User: How does this nanobody sit on its target, a fimbrial protein from Enterobacterales (possibly just one domain)?

Target: MTVSFGQVQQGLIDGVSYKRTPIDYRLACTSVATNALKMSLSWSAVTFNGLSAIQTNRTNLGIAIYQDATRLSNGDSLNFNLLGAHPALYAVPVKPTGTMLSDAGAFSGAMTMTLNYQ

Starting design: QVQLQESGGGLVQAGGSLRLSCAASGTIYSILSMGWYRQAPGKERELVAGILSDGSPVYADSVKGRFTISRDNAKNTVYLQMNSLKPEDTAVYYCAVTVRLSPGGRTKEKYWGQGTQVTVSS

Computed backbone of the complex, before any changes:
């Protein structure tokens, strides 16, 4: 699955709301023993402003991951019920406060999502 | 368990204002975020405004500049001031909190209120 930010203007990167993009994952579960599930999220991390972000191929440019308003860290888990509301995840570009990115160019990062029973 | 008590909804004319409040109670180890969500008929529930772990607010684009979220940490209460209301703001508004389940743990869980109706007439 791929999430795209489109064109990103570095002066607007705030790590909070600029280019806050839904991660529209789909869960296709069959033969589950219980609907009480745990979603675990992991990535190759950098720390910007004291918070975990997905490392990209660009120095000083990362991707913050949120469940709604909650900033997530590498290795966090989210309890949910398969038949209820699934975690609403968002990706947001982030850079260290006061940093100017020296080059224009494409950037990308990756996150692994794992489902387990609670 | 965590209980959420919402209040402040109702019927208002376009351009008017409402203030929603939501108090969280029960067994709470750590509140990581609080927020307001809404669901209009035939639509999915969406985040309207939230207070992030660092205290910073976040808003849906459709409400920026019109809505203000605030929190009273001593009372575990979150508020949503809604100004310049439009008919498209009509929805059931839900309060939600995300909590950490255990000390030092990485597992989070979200709890929801029962919802309060906001109706904006043209």
């Amino acid at each position: 699955m791929t999430v795209s930010f489109g064109q990103v203007q570095q002066g607007l990167i705030d790590g909070v709301s600029y280019k806050r993009t839904p991660i529209d994952y789909r869960l296709a579960c069959t033969s589950v023993a219980t609907n009480a599930l745990k979603m675990s999220l992991s990535w190759s991390a950098v720390t910007f402003n004291g918070l975990s972000a997905i490392q990209t191929n660009r120095t000083n440019l990362g991707i913050a991951i949120y469940q709604d308003a909650t900033r997530l860290s590498n290795g966090d888990s989210l309890n949910f019920n398969l038949l209820g509301a699934h975690p609403a995840l968002y990706a947001v570009p982030v850079k260290p406060t006061g940093t100017m990115l020296s080059d224009a160019g494409a950037f990308s990062g990756a996150m692994t999502m794992t489902l387990n029973y609670q | 368990q965590v209980q959420l008590q919402e209040s402040g909804g109702g019927l208002v004319q376009a351009g008017g204002s409402l203030r929603l409040s939501c108090a969280a109670s029960g067994t709470i180890y750590s509140i990581l975020s609080m927020g307001w969500y809404r669901q209009a008929p035939g639509k999915e529930r969406e985040l309207v405004a939230g207070i992030l772990s660092d205290g910073s607010p976040v808003y849906a684009d459709s409400v920026k500049g019109r809505f203000t979220i605030s929190r009273d940490n001593a009372k575990n209460t979150v508020y949503l001031q809604m100004n310049s209301l439009k008919p498209e703001d009509t929805a059931v508004y839900y309060c939600a909190v995300t909590v950490r389940l255990s000390p030092g743990g990485r597992t989070k869980e979200k709890y929801w209120g029962q919802g309060t109706q906001v109706t904006v007439s043209s």

Model: Every structure here, and every gain, loss or neutral effect, is a computational estimate rather than a measurement. Numbering is sequential along each chain, not an antibody scheme.

The binder's CDR3 runs along a target strand, its backbone hydrogen-bonding to S77 and N79. The target's D68–T70 loop meets binder S33 in CDR1, Y37 and L47 in the framework, and T98 and K110 in CDR3. CDR2 rests against target V16, Y66 and A69. Each trial edits the binder and is compared with the incumbent, the best design so far.

User: The first trial is G50→S + R106→Y. G50 in CDR2 grazes target A69; R106 in CDR3 lies against target G75 and pairs backbones with S77. Before I order it, is it predicted to hurt binding?

Model: Yes, predicted binding suffers. No reliable pose emerges, so new contacts are unknown. Serine may crowd a spot that suits glycine, or the ring may disturb the strand pairing.

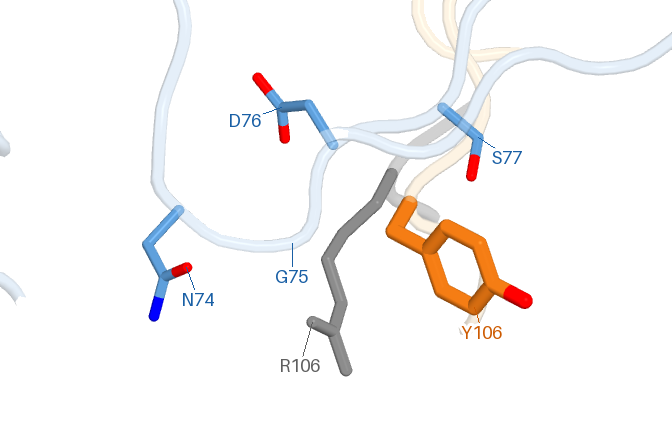
R106→Y near target G75, D76 and S77, with the old side chain gray, the new one orange and target residues blue. Throughout, dashed lines are the polar contacts of just the one model drawn; the description keeps to bonds found in a majority of the models.

User: In CDR2, L52 packs against target V16, Y66 and A69, and V58 against V16. Does L52→D + V58→N make a better predicted binder?

Model: No, it comes out about the same, and the incumbent stays. D52 only brushes target A69, and N58 brushes V16 and R20. The lost hydrophobic packing apparently contributes little, unless the edits offset each other.

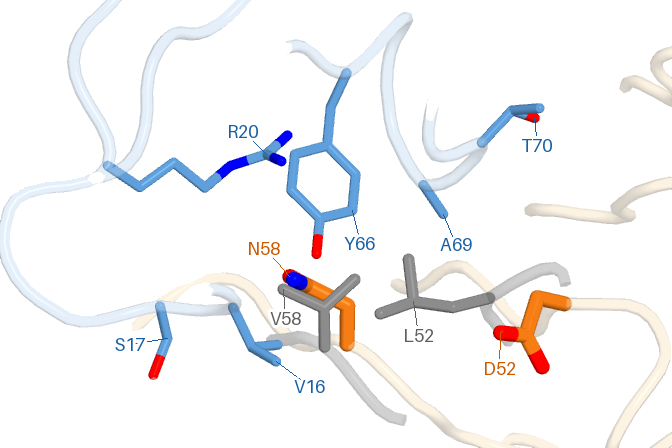
L52→D + V58→N near target V16, R20, Y66 and A69.

User: In CDR1, L32 skims target T70, while S33 packs against it and hydrogen-bonds to it. Does L32→Y + S33→N tend to improve or spoil modelled binding?

Model: It tends to spoil it, leaving the pose uncertain. Both side chains grow, perhaps too much for the space around target T70.

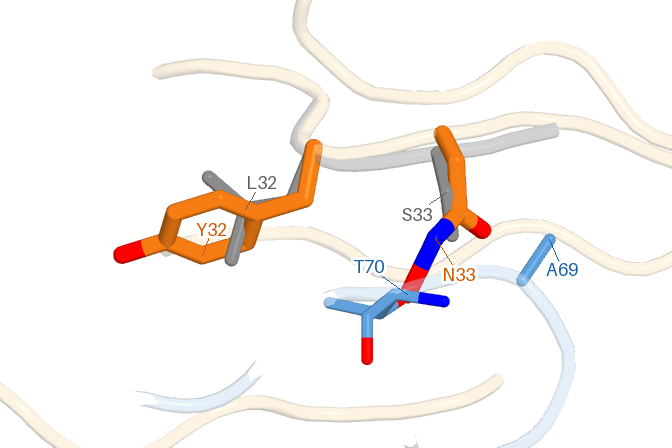
L32→Y + S33→N beside target A69 and T70.

User: In CDR3, L101 grazes target N79. K108 packs on target T70, L72 and L78, salt-bridges D76 and makes backbone bonds to S77 and N79. Is L101→T + K108→G expected to increase affinity?

Model: No, a decrease is expected, and there is no dependable pose. Glycine removes the side-chain packing and may make the loop too flexible, though T101 could contribute.

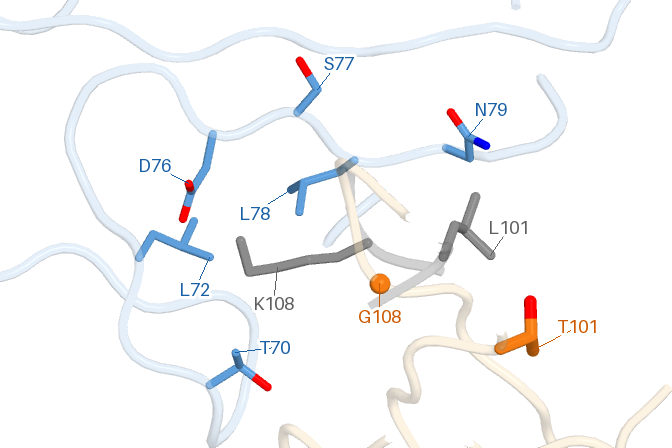
L101→T + K108→G laid onto the earlier design's pose, near target D76, L78 and N79.

User: Can I order L52→F + T107→Q without a predicted loss of binding? L52 covers target V16, Y66 and A69; T107 in CDR3 hydrogen-bonds to target K38 and rests on S77.

Model: No, predicted binding drops sharply, with no settled pose. Phenylalanine may be too bulky here, and glutamine gives up threonine's strand-favoring branched shape.

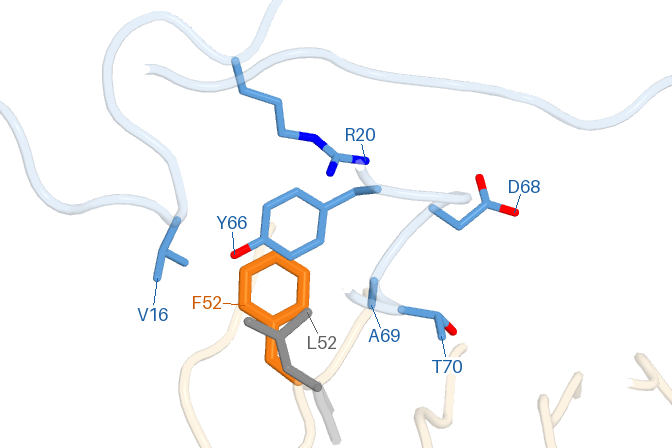
L52→F near target V16, Y66 and A69.

User: S53 in CDR2 lightly touches target A69 and R71, and T107 has its bond to target K38. Is S53→F + T107→D predicted to hurt binding?

Model: Yes, it fares worse and cannot be placed reliably. Aspartate might seem a partner for target K38, but it is a poor strand former, and F53 adds considerable bulk. Either could be responsible.

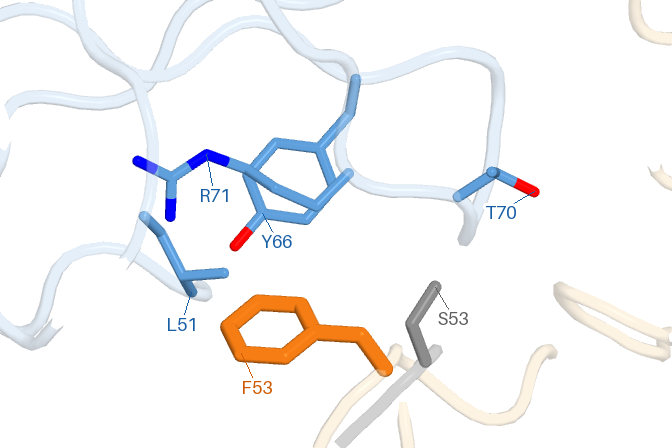
S53→F near target Y66, T70 and R71.

User: Does L32→Y + G50→N give a better modelled binder? L32 and G50 just reach target T70 and A69, respectively.

Model: No, a worse one, without a trustworthy pose. Both positions have now been enlarged in two losing pairs, suggesting that light contact need not mean spare room.

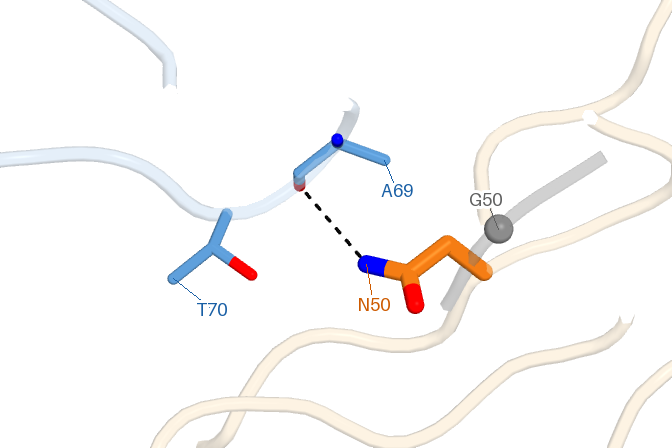
G50→N beside target A69 and T70.

User: In CDR3, E109 packs against and hydrogen-bonds to target N79, and K110 salt-bridges target D68. Which way does E109→Y + K110→L move predicted binding?

Model: Far downward, and the pose is unresolved. The pair replaces charged residues with more hydrophobic ones facing polar partners, a plausible mismatch.

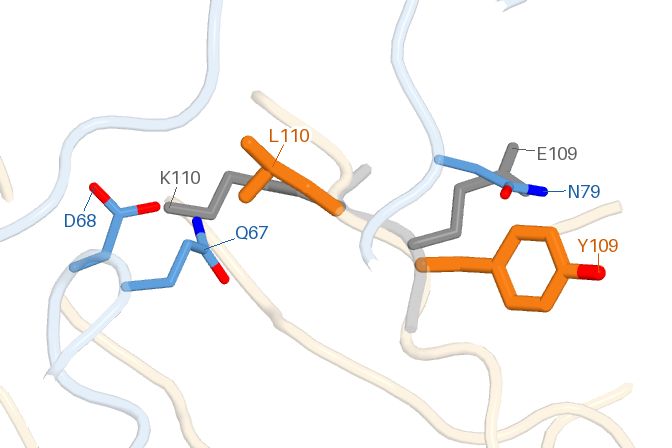
E109→Y + K110→L near target Q67, D68 and N79.

User: Is E109→T + K110→L, at those same contacts with target N79 and D68, expected to raise affinity?

Model: No, a decrease is expected, again without a clear pose. It is milder than with Y109, so threonine seems the better tolerated of the two. The cost of L110 itself remains unknown.

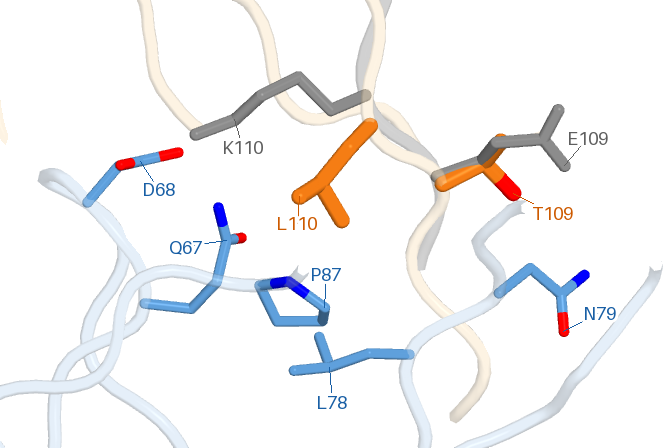
E109→T + K110→L near target D68, L78 and N79.

User: L32 skims target T70, and T98 in CDR3 packs against it. Should modelled binding survive L32→D + T98→K?

Model: No, it falls steeply, and no convincing pose remains. Two new charges around target T70 may be costly to shield from water, and lysine may not fit.

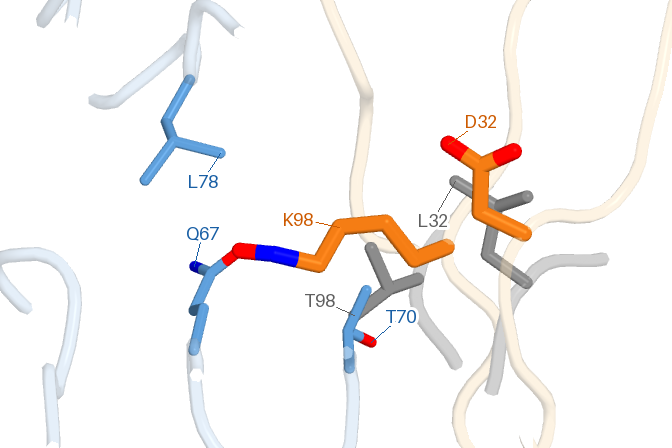
L32→D + T98→K near target Q67, T70 and L78.

User: Before I order S33→K + G50→L, is it predicted to hurt? S33 hydrogen-bonds to target T70, and G50 grazes target A69.

Model: Yes, predicted binding suffers badly, and the placement is uncertain. Two much larger side chains probably keep the target's loop from settling against the binder.

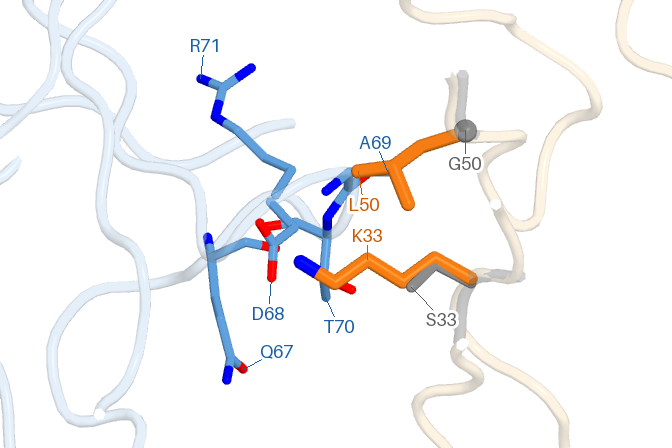
S33→K + G50→L laid onto the earlier design's pose, near target D68, A69 and T70.

User: Does S33→V + I51→F improve the predicted binder? S33 has that bond to target T70, while I51 in CDR2 brushes target A69.

Model: No, it worsens it, with no firm pose. Valine is small but lacks serine's hydroxyl, which may matter; the ring at 51 could also disturb CDR2.

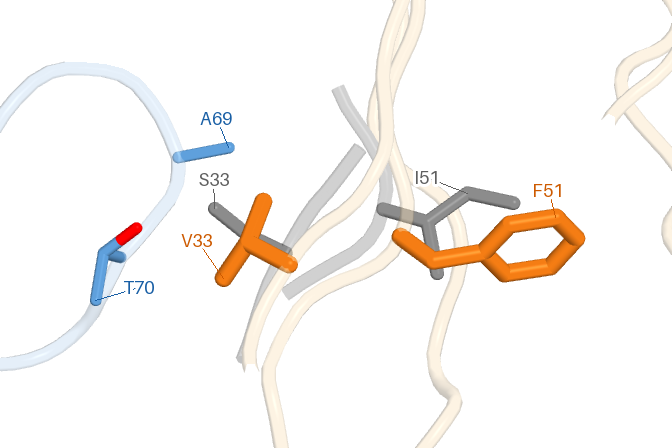
S33→V + I51→F beside target A69 and T70.

User: R106 lies on target G75 and pairs with S77. K108 contacts target T70, L72, D76 and L78, with backbone bonds to S77 and N79. Does R106→T + K108→P tend to improve or spoil modelled binding?

Model: It tends to improve it, and this becomes the incumbent. T106 keeps the backbone bond to target S77. P108 packs on target D76 and L78 but loses lysine's salt bridge and backbone bonds.

Binder R100 now salt-bridges target D76 and hydrogen-bonds to S73, and binder S56 meets target V16. Binder T107 and E109 lose their bonds to target K38 and N79. Proline may stiffen CDR3 in a useful shape, which would fit the loss with glycine, but neither edit is isolated.

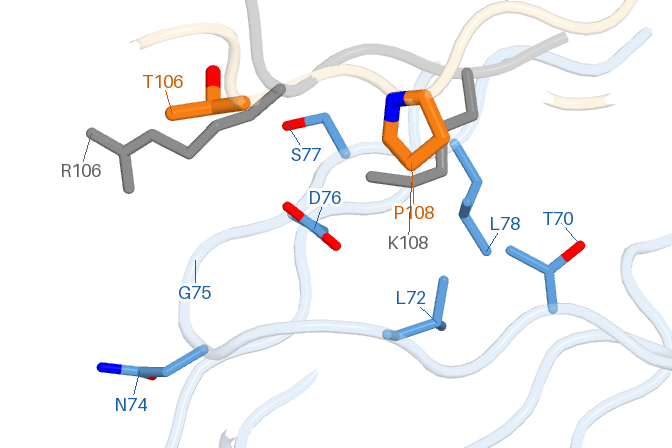
R106→T + K108→P near target G75, D76, S77 and L78.

User: In this incumbent, L52 still packs on target V16, Y66 and A69, while K110 only grazes target D68. Is L52→A + K110→T expected to increase affinity?

Model: Yes, a large increase is expected, making this the new incumbent. A52 scarcely reaches target A69, and T110 has no consistent target contact, so the contacts don't explain the gain. Less bulk at 52 may ease the fit, consistent with the aspartate and phenylalanine trials, but T110 may matter too.

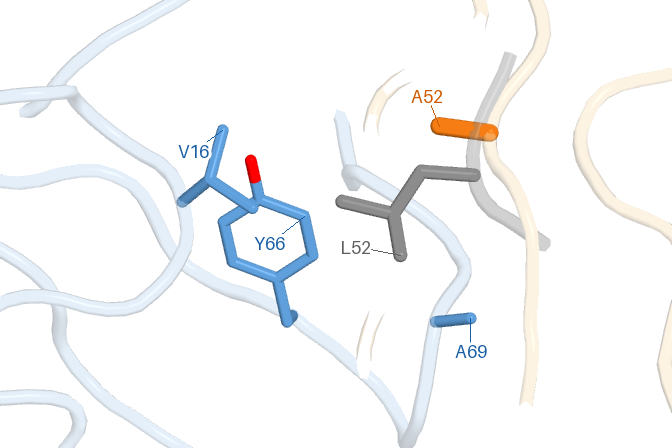
L52→A near target V16, Y66 and A69.

User: S33 now packs on target A69 and T70, still bonding to T70, and P57 in CDR2 skims target V16. Can I order S33→N + P57→D without losing predicted binding?

Model: No, predicted binding drops. N33 keeps the packing but bonds to the backbone of target A69 instead of to T70, and D57 still only skims target V16. The original bond may be preferable, or CDR2 may miss proline's rigidity.

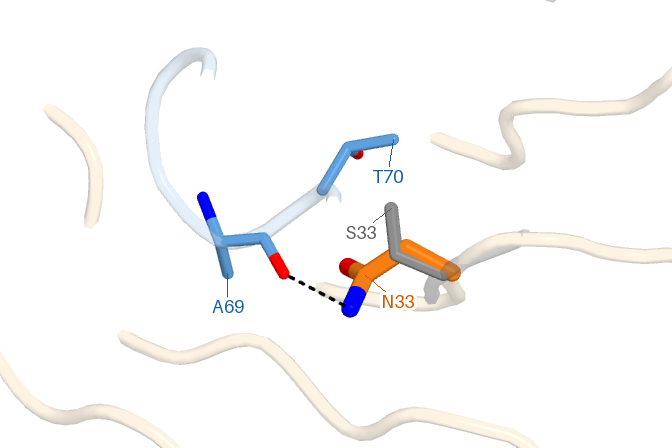
S33→N beside target A69 and T70.

User: R100 in CDR3 salt-bridges target D76, and T107 now lightly touches target K38, S77 and N79. Is R100→H + T107→Q predicted to hurt binding?

Model: Yes, it does worse. H100 makes no lasting target contact, while Q107 keeps the same faint ones. The likeliest cost is the salt bridge, since histidine is shorter and mostly uncharged.

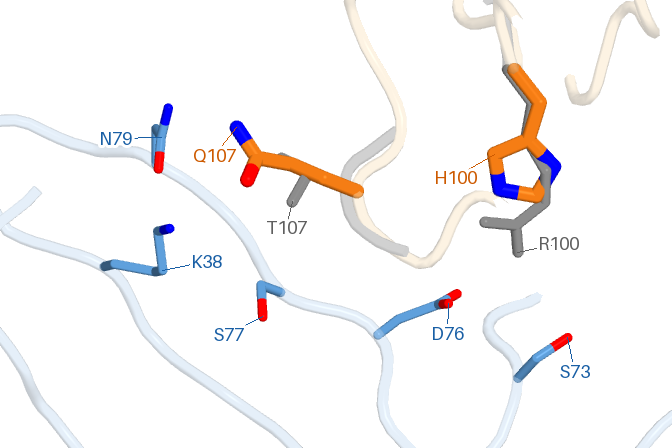
R100→H + T107→Q near target K38, D76, S77 and N79.

User: Does G50→Y + R100→Y make a better predicted binder? G50 grazes target A69, and R100 pairs with target D76.

Model: No, a far worse one, with no credible pose. Tyrosine cannot replace arginine's charge, and a ring at 50 probably crowds the target's loop.

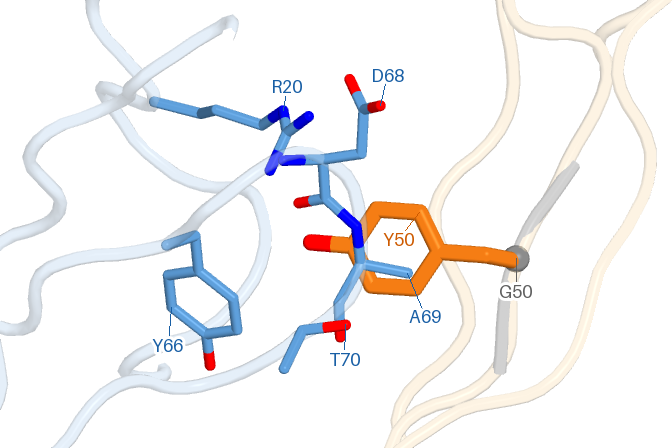
G50→Y laid onto the earlier design's pose, near target Y66, D68, A69 and T70.

User: A52 just reaches target A69, and T106 pairs backbones with target S77. Does A52→N + T106→S improve or spoil modelled binding?

Model: It improves it, and takes over as the incumbent. N52 packs on target R71 and hydrogen-bonds to its backbone, S106 keeps the S77 pairing, and binder D54 gains contact with target L51. A compact amide finding a backbone partner is a plausible explanation, though serine may contribute.

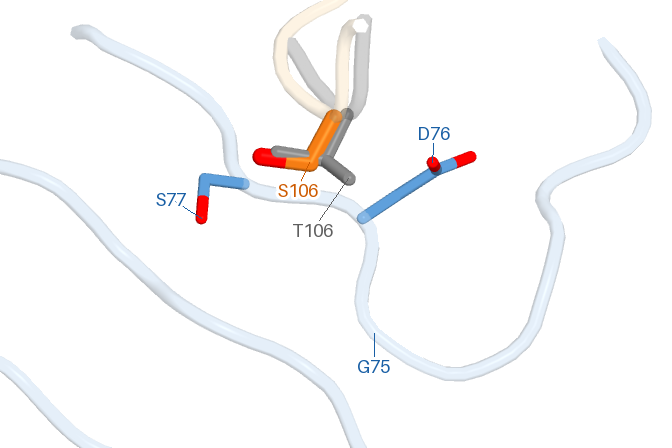
T106→S beside target G75, D76 and S77.

User: L32 now packs on target T70, and S56 in CDR2 on target V16. Is L32→R + S56→Y expected to increase affinity?

Model: No, a large decrease is expected. R32 bonds to the backbone of target R71 and salt-bridges D76, and Y56 still meets target V16. But binder N52 loses its hold on target R71, and binder V58 leaves target A69. The new contacts seem to displace more useful ones.

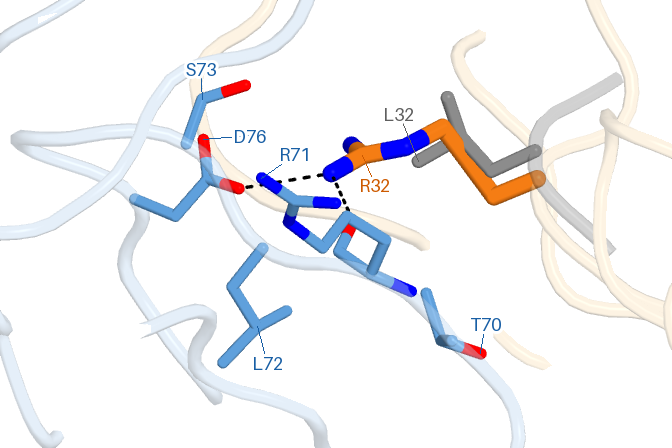
L32→R near target T70, R71 and D76.

User: Which design comes out best, and what does this target want?

Model: The best carries L52→N + R106→S + K108→P + K110→T relative to the start. It is predicted to bind far better, with a confidently modelled interface.

Final design: QVQLQESGGGLVQAGGSLRLSCAASGTIYSILSMGWYRQAPGKERELVAGINSDGSPVYADSVKGRFTISRDNAKNTVYLQMNSLKPEDTAVYYCAVTVRLSPGGSTPETYWGQGTQVTVSS

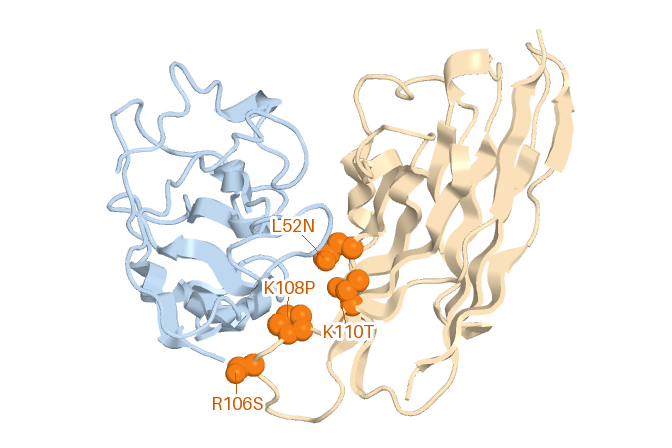
The whole final complex, target pale blue and binder pale orange, with side chains that differ from the start as orange spheres.

The predictions favor a close fit around the target's D68–R71 loop. Binder Y37 hydrogen-bonds to D68 and L47 packs against it, though neither is varied. Target T70 takes a small hydroxyl from binder S33 and hydrophobic packing from L32. Binder 50 does best as glycine, and 52 as a compact residue, here asparagine bonding to the backbone of target R71. Binder D54, S56 and V58 add packing on target L51, V16, R20 and A69.

Along the target strand, the predictions favor binder R100 paired with D76, a small polar residue at 106 with its backbone bonded to S77, and proline at 108 against D76. The starting salt bridge from binder 110 appears dispensable.

They disfavor bulk at binder 32, 33, 50 and 52, new charges around target T70, and losing R100's charge. Since every trial pairs two edits, these single-position preferences remain inferences.